# Design review of a minibinder against a GNAT family acetyltransferase

The target was an acetyltransferase (GNAT) family protein from Eubacteriales.

Target sequence: MHGKEIIEKTLRIDSYDAIFEFDRLCFPTDYWNESDWKDLLKDDRATYYCLMDGSKIIGSIFTYNWAGSGKHNYLKIMNVAVHPDYRQTGLGHKLMDYAYKEYKESGLDKICAETRASNTAMQGLFEKCGYQINKIEEGYYTNPNEAGFKYVLEQSNF

Starting binder sequence: DLKFALYLAFRDNNPPDEALDALRRRMAERFGERFAREFDRARARGRAERRPRAIFLTLDELEDSIEYHLEKAR

Modelled complex:
């Protein structure tokens, strides 16, 4: 595998189709459409990190910084994806390191993430990265209906 | 912007209708009836459009997003 690392905080409009196609590839039943990606990436609180192999996106993590109005003080992981052909090569953990670095540099209180109860691979990745389950919320996801596992990473002052 | 934040919250599911009604009432008292109409449009659109992905925003995050974008637009 010949991965190249390219970190993109906000991709230009000419990259939205590549982001959309990668999302569809990784989440064939759960993807956001291209117009949603355009709207999300215009938000100055949103950051899209990606790993590239040549011109191909092979991994991505999308974060949202909830420190804008003062009600919230956390970073939210909105999306984590690894290209199917590159799974089990450590890219998931590498992507999570980008979110951790943003969290540390921003001074936010915590990182929050969530995934379907059935997505045991993502649950394992969060737990390997030191996240702890905060809540299991029944009926959180649809198509199919299932619980959401909500994870938190906090730096202890103790 | 506001339309996008509201659309994301309503697209998938599914704060209870009672919670959405309460949020609408609180935000309309702060931001007026034009906001209330936009809220209703986004709610209807989100229920009509299907997406497999679950909720991107909690109710608290939705309220924060509304406040952030309305204050920023000022």
């Amino acid at each position: 595998m010949h991965g190249k690392e390219i970190i993109e905080k906000t991709l230009r409009i000419d990259s939205y189709d590549a982001i959309f196609e990668f999302d569809r590839l990784c989440f064939p039943t759960d993807y956001w459409n291209e117009s949603d990606w355009k709207d999300l990436l215009k938000d100055d609180r949103a950051t899209y990190y990606c790993l590239m192999d040549g011109s191909k996106i092979i991994g991505s993590i999308f974060t949202y910084n909830w420190a804008g109005s003062g009600k919230h003080n956390y970073l939210k992981i909105m999306n984590v994806a690894v290209h199917p052909d590159y799974r089990q090569t450590g890219l998931g953990h590498k992507l999570m390191d980008y979110a951790y670095k943003e969290y540390k540099e921003s001074g936010l209180d915590k990182i929050c993430a969530e995934t379907r109860a059935s997505n045991t691979a993502m649950q394992g990745l969060f737990e390997k990265c030191g996240y702890q389950i905060n809540k299991i919320e029944e009926g959180y996801y649809t198509n199919p209906n299932e619980a959401g596992f909500k994870y938190v990473l906090e730096q202890s002052n103790f | 912007d506001l339309k996008f934040a509201l659309y994301l919250a309503f697209r998938d599911n599914n704060p209870p209708d009672e919670a959405l009604d309460a949020l609408r009432r609180r935000m309309a008292e702060r931001f007026g009836e034009r906001f209330a109409r936009e809220f209703d449009r986004a709610r209807a659109r989100g229920r009509a459009e299907r997406r497999p992905r679950a909720i991107f925003l909690t109710l608290d995050e939705l309220e924060d997003s509304i406040e952030y974008h309305l204050e920023k637009a000022r």

Every structure and every effect on binding described here was predicted by computation, not measured.

## The binder's loop and fourth helix

The first variant paired F56L with Y68R, and predicted binding was reduced. In the starting design, the binder's loop residue Phe56 made a backbone hydrogen bond to target Lys76, while Tyr68 on helix 4 hydrogen-bonded to target Asp44 and lay against Arg45 and Gly68. The variant could not be placed reliably on the target, and neither swap could be blamed alone. The starting design remained the baseline.

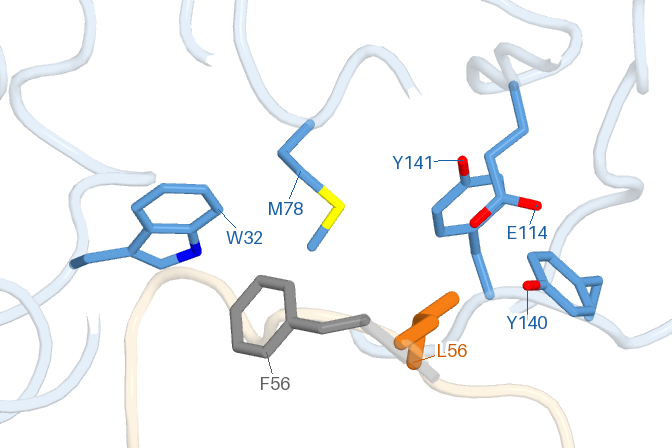
F56L near target Trp32, Met78, Tyr140 and Tyr141, with the old side chain in gray, the new one in orange and target residues in blue. In every panel, a dashed line is a polar contact in that particular model; only those that persist from model to model count as bonds in the text.

D60K, on helix 4, reduced predicted binding sharply. The binder's Asp60 had rested against target His72 and formed a backbone hydrogen bond with it, whereas lysine gave no convincing bound arrangement. A longer, positive side chain may have been unwelcome so near target Lys71.

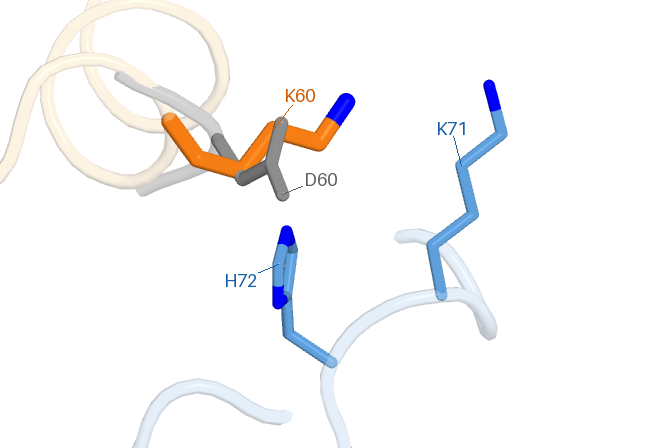
D60K beside target Lys71 and His72.

Combining T58D with D60L also caused a large reduction in predicted binding. The binder's Thr58, in the loop, had only grazed target Lys150, and the variant's position was too uncertain to read new contacts. Losing Asp60 beside target His72 was a plausible cause, given the previous variant, although T58D may have contributed.

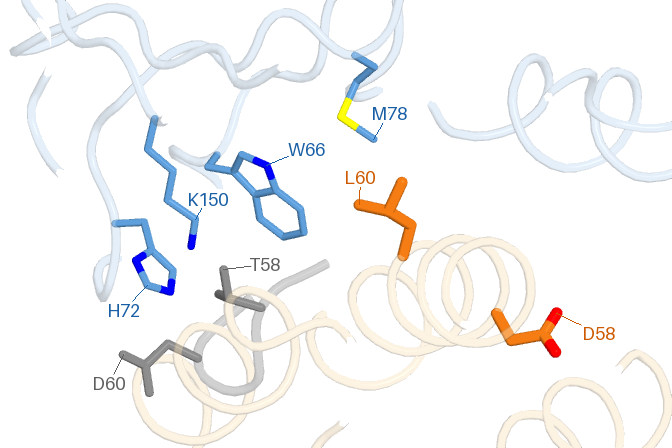
T58D and D60L, overlaid on the baseline's pose, with target Trp66, His72, Met78 and Lys150.

## The first helix at target Asp36

With R11S, predicted binding was essentially unchanged. The binder's Arg11 had formed a salt bridge with target Asp36, and the short serine made no lasting contact. That charge pair appeared dispensable, as often happens when water competes for both partners. The swap was not carried forward.

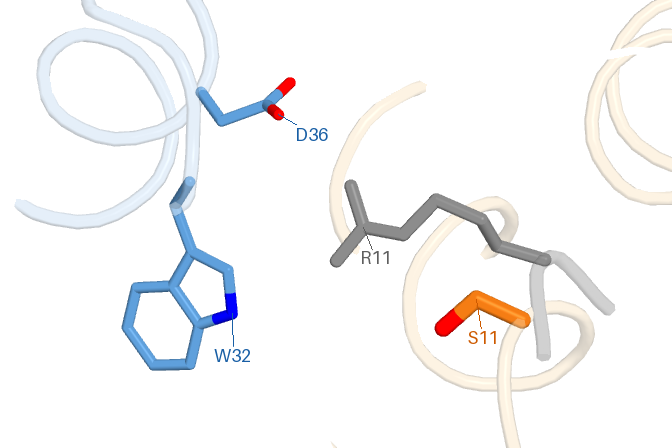
R11S with target Trp32 and Asp36.

## The fourth helix around target Trp66 and Arg45

S65E reduced predicted binding. The binder's small Ser65 had sat against target Trp66, and with glutamate the model found no dependable placement. One likely cost was pressing a charged group, which prefers water, against an aromatic surface.

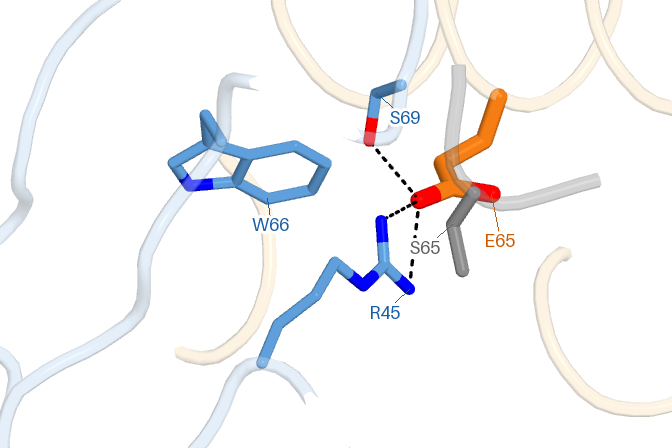
S65E with target Arg45, Trp66 and Ser69.

E61W and H69K together greatly reduced predicted binding. The binder's Glu61 had lain against target Trp66, Tyr74 and Lys76, with a hydrogen bond to Tyr74 and a salt bridge to Lys76. Binder His69 had hydrogen-bonded to target Asp43. No trustworthy complex emerged for the variant. A bulky, neutral tryptophan could not have replaced the salt bridge, but its share of the loss was not isolated.

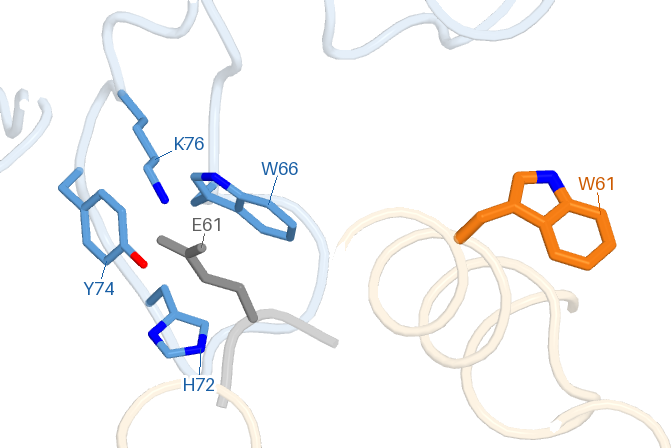
E61W, overlaid on the baseline's pose, with target Trp66, His72, Tyr74 and Lys76.

S65Y improved predicted binding and became the baseline. Where serine had touched only target Trp66, the binder's Tyr65 packed against both Tyr64 and Trp66, and binder Ile55 gained contact with target Leu40. A broad, uncharged ring probably covered this aromatic patch better than serine, without the charge that glutamate had brought.

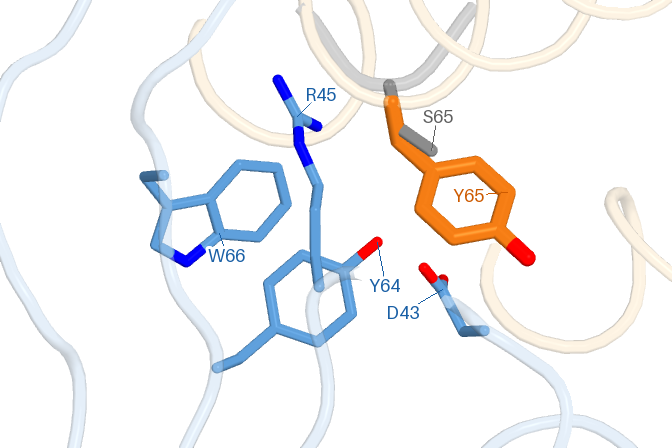
S65Y with target Asp43, Arg45, Tyr64 and Trp66.

On that baseline, Y68D reduced predicted binding. The binder's Tyr68 had hydrogen-bonded to target Asp44 and leaned on Asp44 and Arg45, while aspartate offered only a salt bridge to Arg45. The binder's loop contacts also shifted at Ile55 and Phe56. The new charge pair apparently did not repay the lost packing and hydrogen bond.

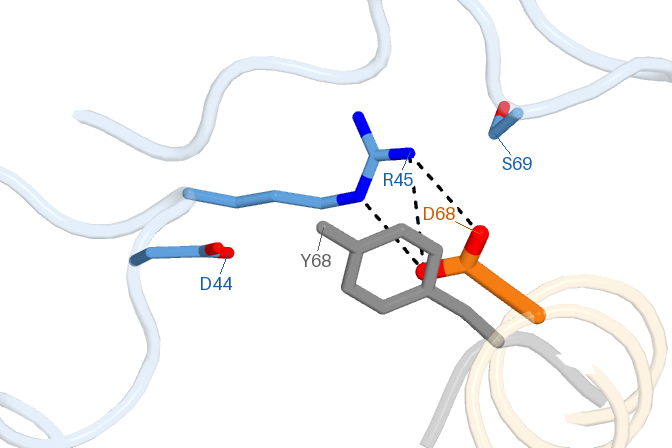
Y68D with target Asp44, Arg45 and Ser69.

## Target Leu40 and Arg116

A variant carrying A5F and A54D improved predicted binding, and both swaps entered the baseline. On the binder's first helix, Ala5 had made no lasting contact, whereas Phe5 reached target Leu40. In the binder's loop, Ala54 had merely brushed target Trp32, whereas Asp54 formed a salt bridge with target Arg116 and packed against it and Tyr141. Binder Ile55 traded target Leu40 for Met78 and Asn79. Hydrophobic packing and charge pairing could each have helped, but the swaps were not tested separately.

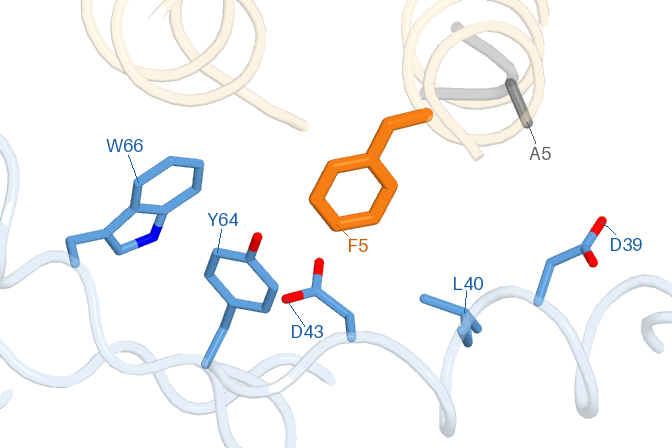
A5F with target Asp39, Leu40, Asp43, Tyr64 and Trp66.

F5M left predicted binding about the same. The binder's Met5 touched target Leu40 as phenylalanine had, suggesting that a flexible hydrophobic chain could serve as well as a ring there. The baseline kept Phe5.

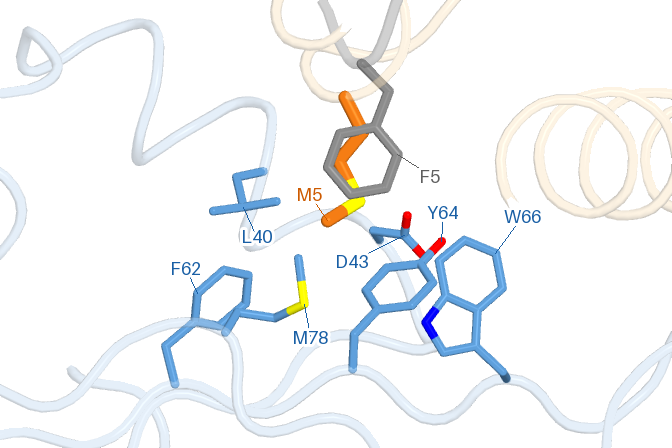
F5M with target Leu40, Phe62, Tyr64, Trp66 and Met78.

## Polar contacts along the fourth helix

With D64I, predicted binding was reduced. The binder's Asp64 had made a salt bridge to target Arg45 and hydrogen bonds to Ser69 and His72. Isoleucine preserved the packing against target Trp66 and His72 but none of those polar bonds, and the binder's loop contacts rearranged. Filling the space was evidently not enough, so the carboxylate itself probably mattered.

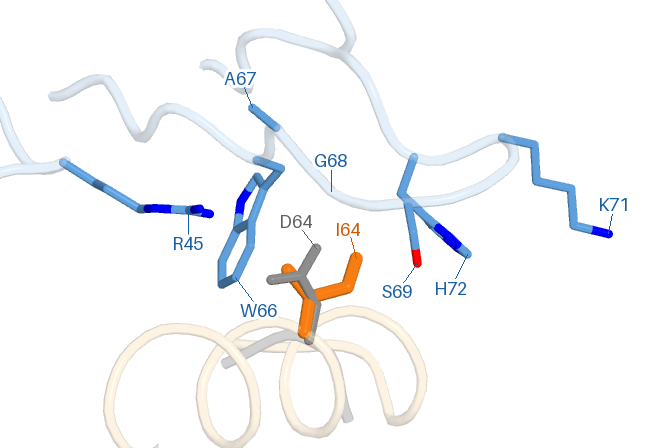
D64I with target Arg45, Trp66, Ser69 and His72.

H69Q also reduced predicted binding. The binder's His69 had hydrogen-bonded to target Asp43 and Tyr64 while resting against Asp43, and glutamine retained only the bond to Asp43. Binder Phe5 lost target Leu40 as well. The compact histidine ring may have combined packing and hydrogen bonding in a way the flexible amide could not.

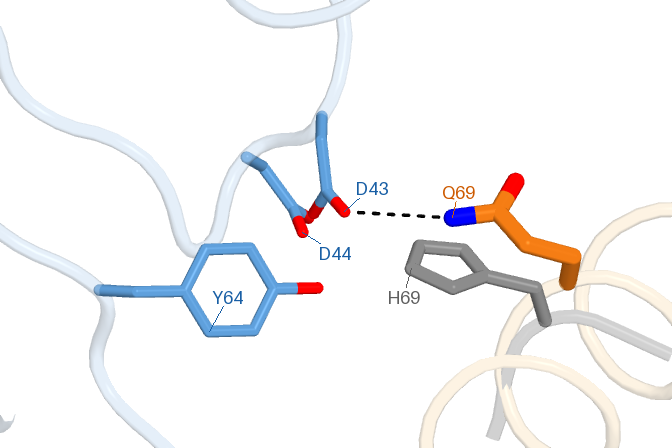
H69Q with target Asp43, Asp44 and Tyr64.

## The first helix at target Asp39

F4N with N13V left predicted binding effectively unchanged, and neither was kept. The binder's Phe4 had lain across target Asp36, Asp39 and Leu40, while Asn4 touched only Asp39 and hydrogen-bonded to it. Binder position 13 had no stable contact in either form. A polar bond may have compensated for the lost ring on this acidic surface.

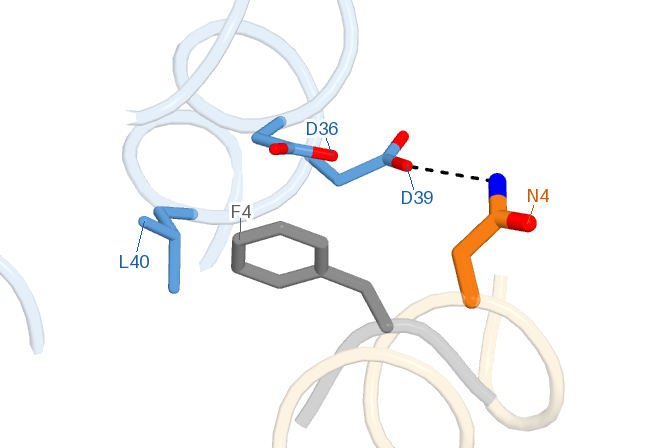
F4N with target Asp36, Asp39 and Leu40.

## The tyrosines of the fourth helix

Pairing A42L with Y65F reduced predicted binding. Binder position 42, on helix 3, made no steady target contact before or after. The binder's Tyr65 touched only target Trp66 in this baseline, and Phe65 touched both Tyr64 and Trp66, so local packing did not explain the loss. The missing hydroxyl or an indirect effect of Leu42 could have been responsible.

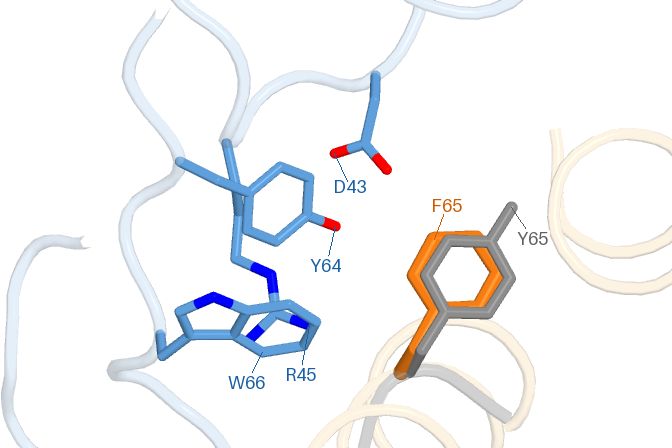
Y65F with target Asp43, Arg45, Tyr64 and Trp66.

Y65Q produced a large reduction in predicted binding. The binder's Gln65 still touched target Trp66, as tyrosine had, and added a hydrogen bond to Arg45. Elsewhere, binder Phe5 lost target Leu40 and the loop contacts shifted. A slim polar chain seemed a poor substitute for a ring against tryptophan, even with an extra bond.

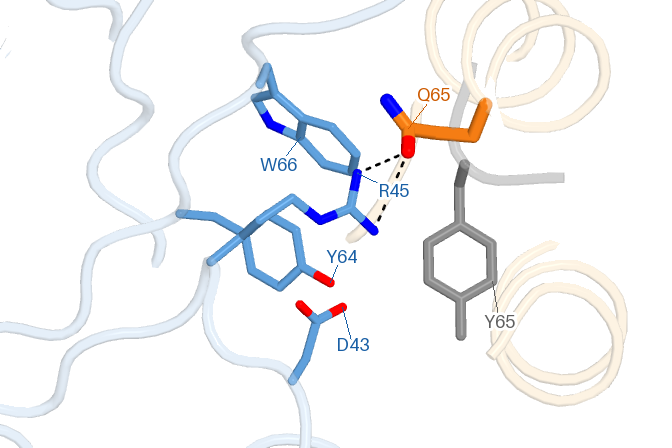
Y65Q with target Asp43, Arg45, Tyr64 and Trp66.

When R51K accompanied Y68F, predicted binding was reduced. The binder's Lys51 kept arginine's hydrogen bond to the backbone of target Tyr31 and added contact with Asp30. Binder Phe68 lay against target Arg45 and Gly68 but lacked tyrosine's hydrogen bond to Asp44. The absent hydroxyl was the more evident explanation, though the paired swaps left that unproven.

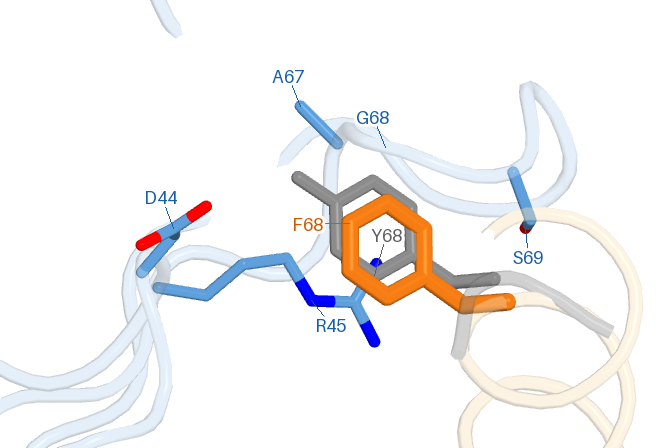
Y68F with target Asp44, Arg45, Gly68 and Ser69.

## The target's acidic helix and Tyr140

F4R together with I55Q improved predicted binding, and both joined the baseline. In place of phenylalanine's packing, the binder's Arg4 formed salt bridges with target Asp36 and Asp39. Binder Ile55 had touched target Trp32, Met78 and Asn79, whereas Gln55 lay against Tyr140 and hydrogen-bonded to it. Binder Arg53 moved its salt bridge from target Asp23 to Asp30, and binder Asp54 gained a backbone hydrogen bond to Asp30 despite their like charges. Both swaps looked chemically well matched, and neither could take sole credit.

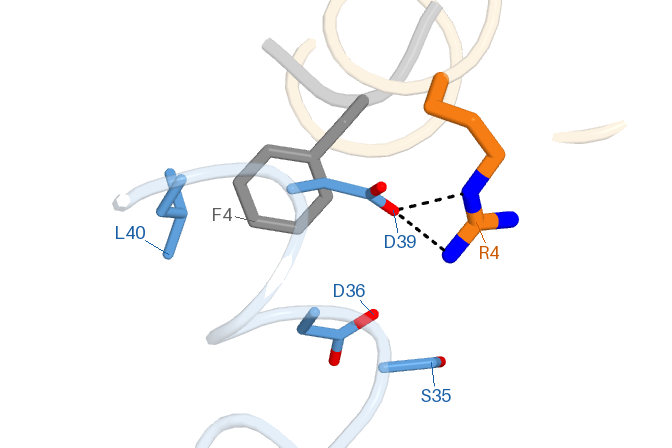
F4R with target Ser35, Asp36, Asp39 and Leu40.

## The whole interface

That last variant was the best overall. It carried F4R, A5F, A54D, I55Q and S65Y, its interface was modelled with confidence, and its predicted binding was greatly improved over the start.

Final binder sequence: DLKRFLYLAFRDNNPPDEALDALRRRMAERFGERFAREFDRARARGRAERRPRDQFLTLDELEDYIEYHLEKAR

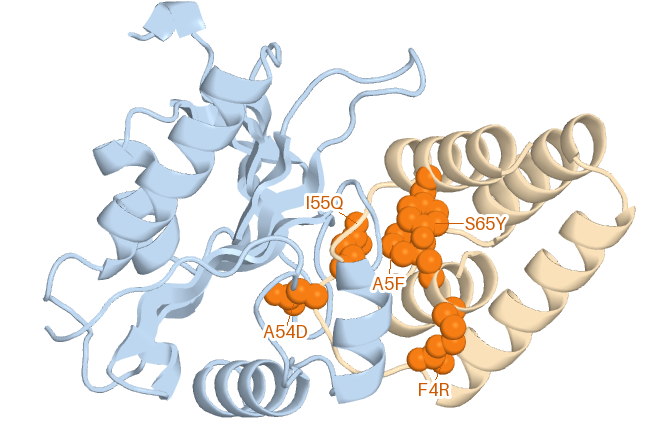
The final complex, with the target in pale blue, the binder in pale orange and side chains that differ from the start as orange spheres.

The predictions favored a binder anchored by helix 4 around target Trp66. That meant tyrosine at binder position 65 for the aromatic patch, Asp64 for target Arg45, Ser69 and His72, Tyr68 for target Asp44, and His69 for target Asp43. They also supported keeping binder Asp60 and, on the weaker evidence of paired swaps, Glu61 and Phe56 beside target Lys76.

Beyond that helix, the favored binder offered arginine at position 4 to target Asp36 and Asp39, a sizeable hydrophobic residue at 5, aspartate at 54 to target Arg116, and glutamine at 55 to target Tyr140. These gains came in pairs, so their individual worth remained uncertain. Binder position 11 tolerated losing its charge.

The predictions argued against lysine at binder position 60, a hydrophobic replacement for Asp64, glutamate or glutamine at 65, and giving up the rings at 68 and 69. Along helix 4, trading a tyrosine for a new salt bridge or hydrogen bond reduced predicted binding.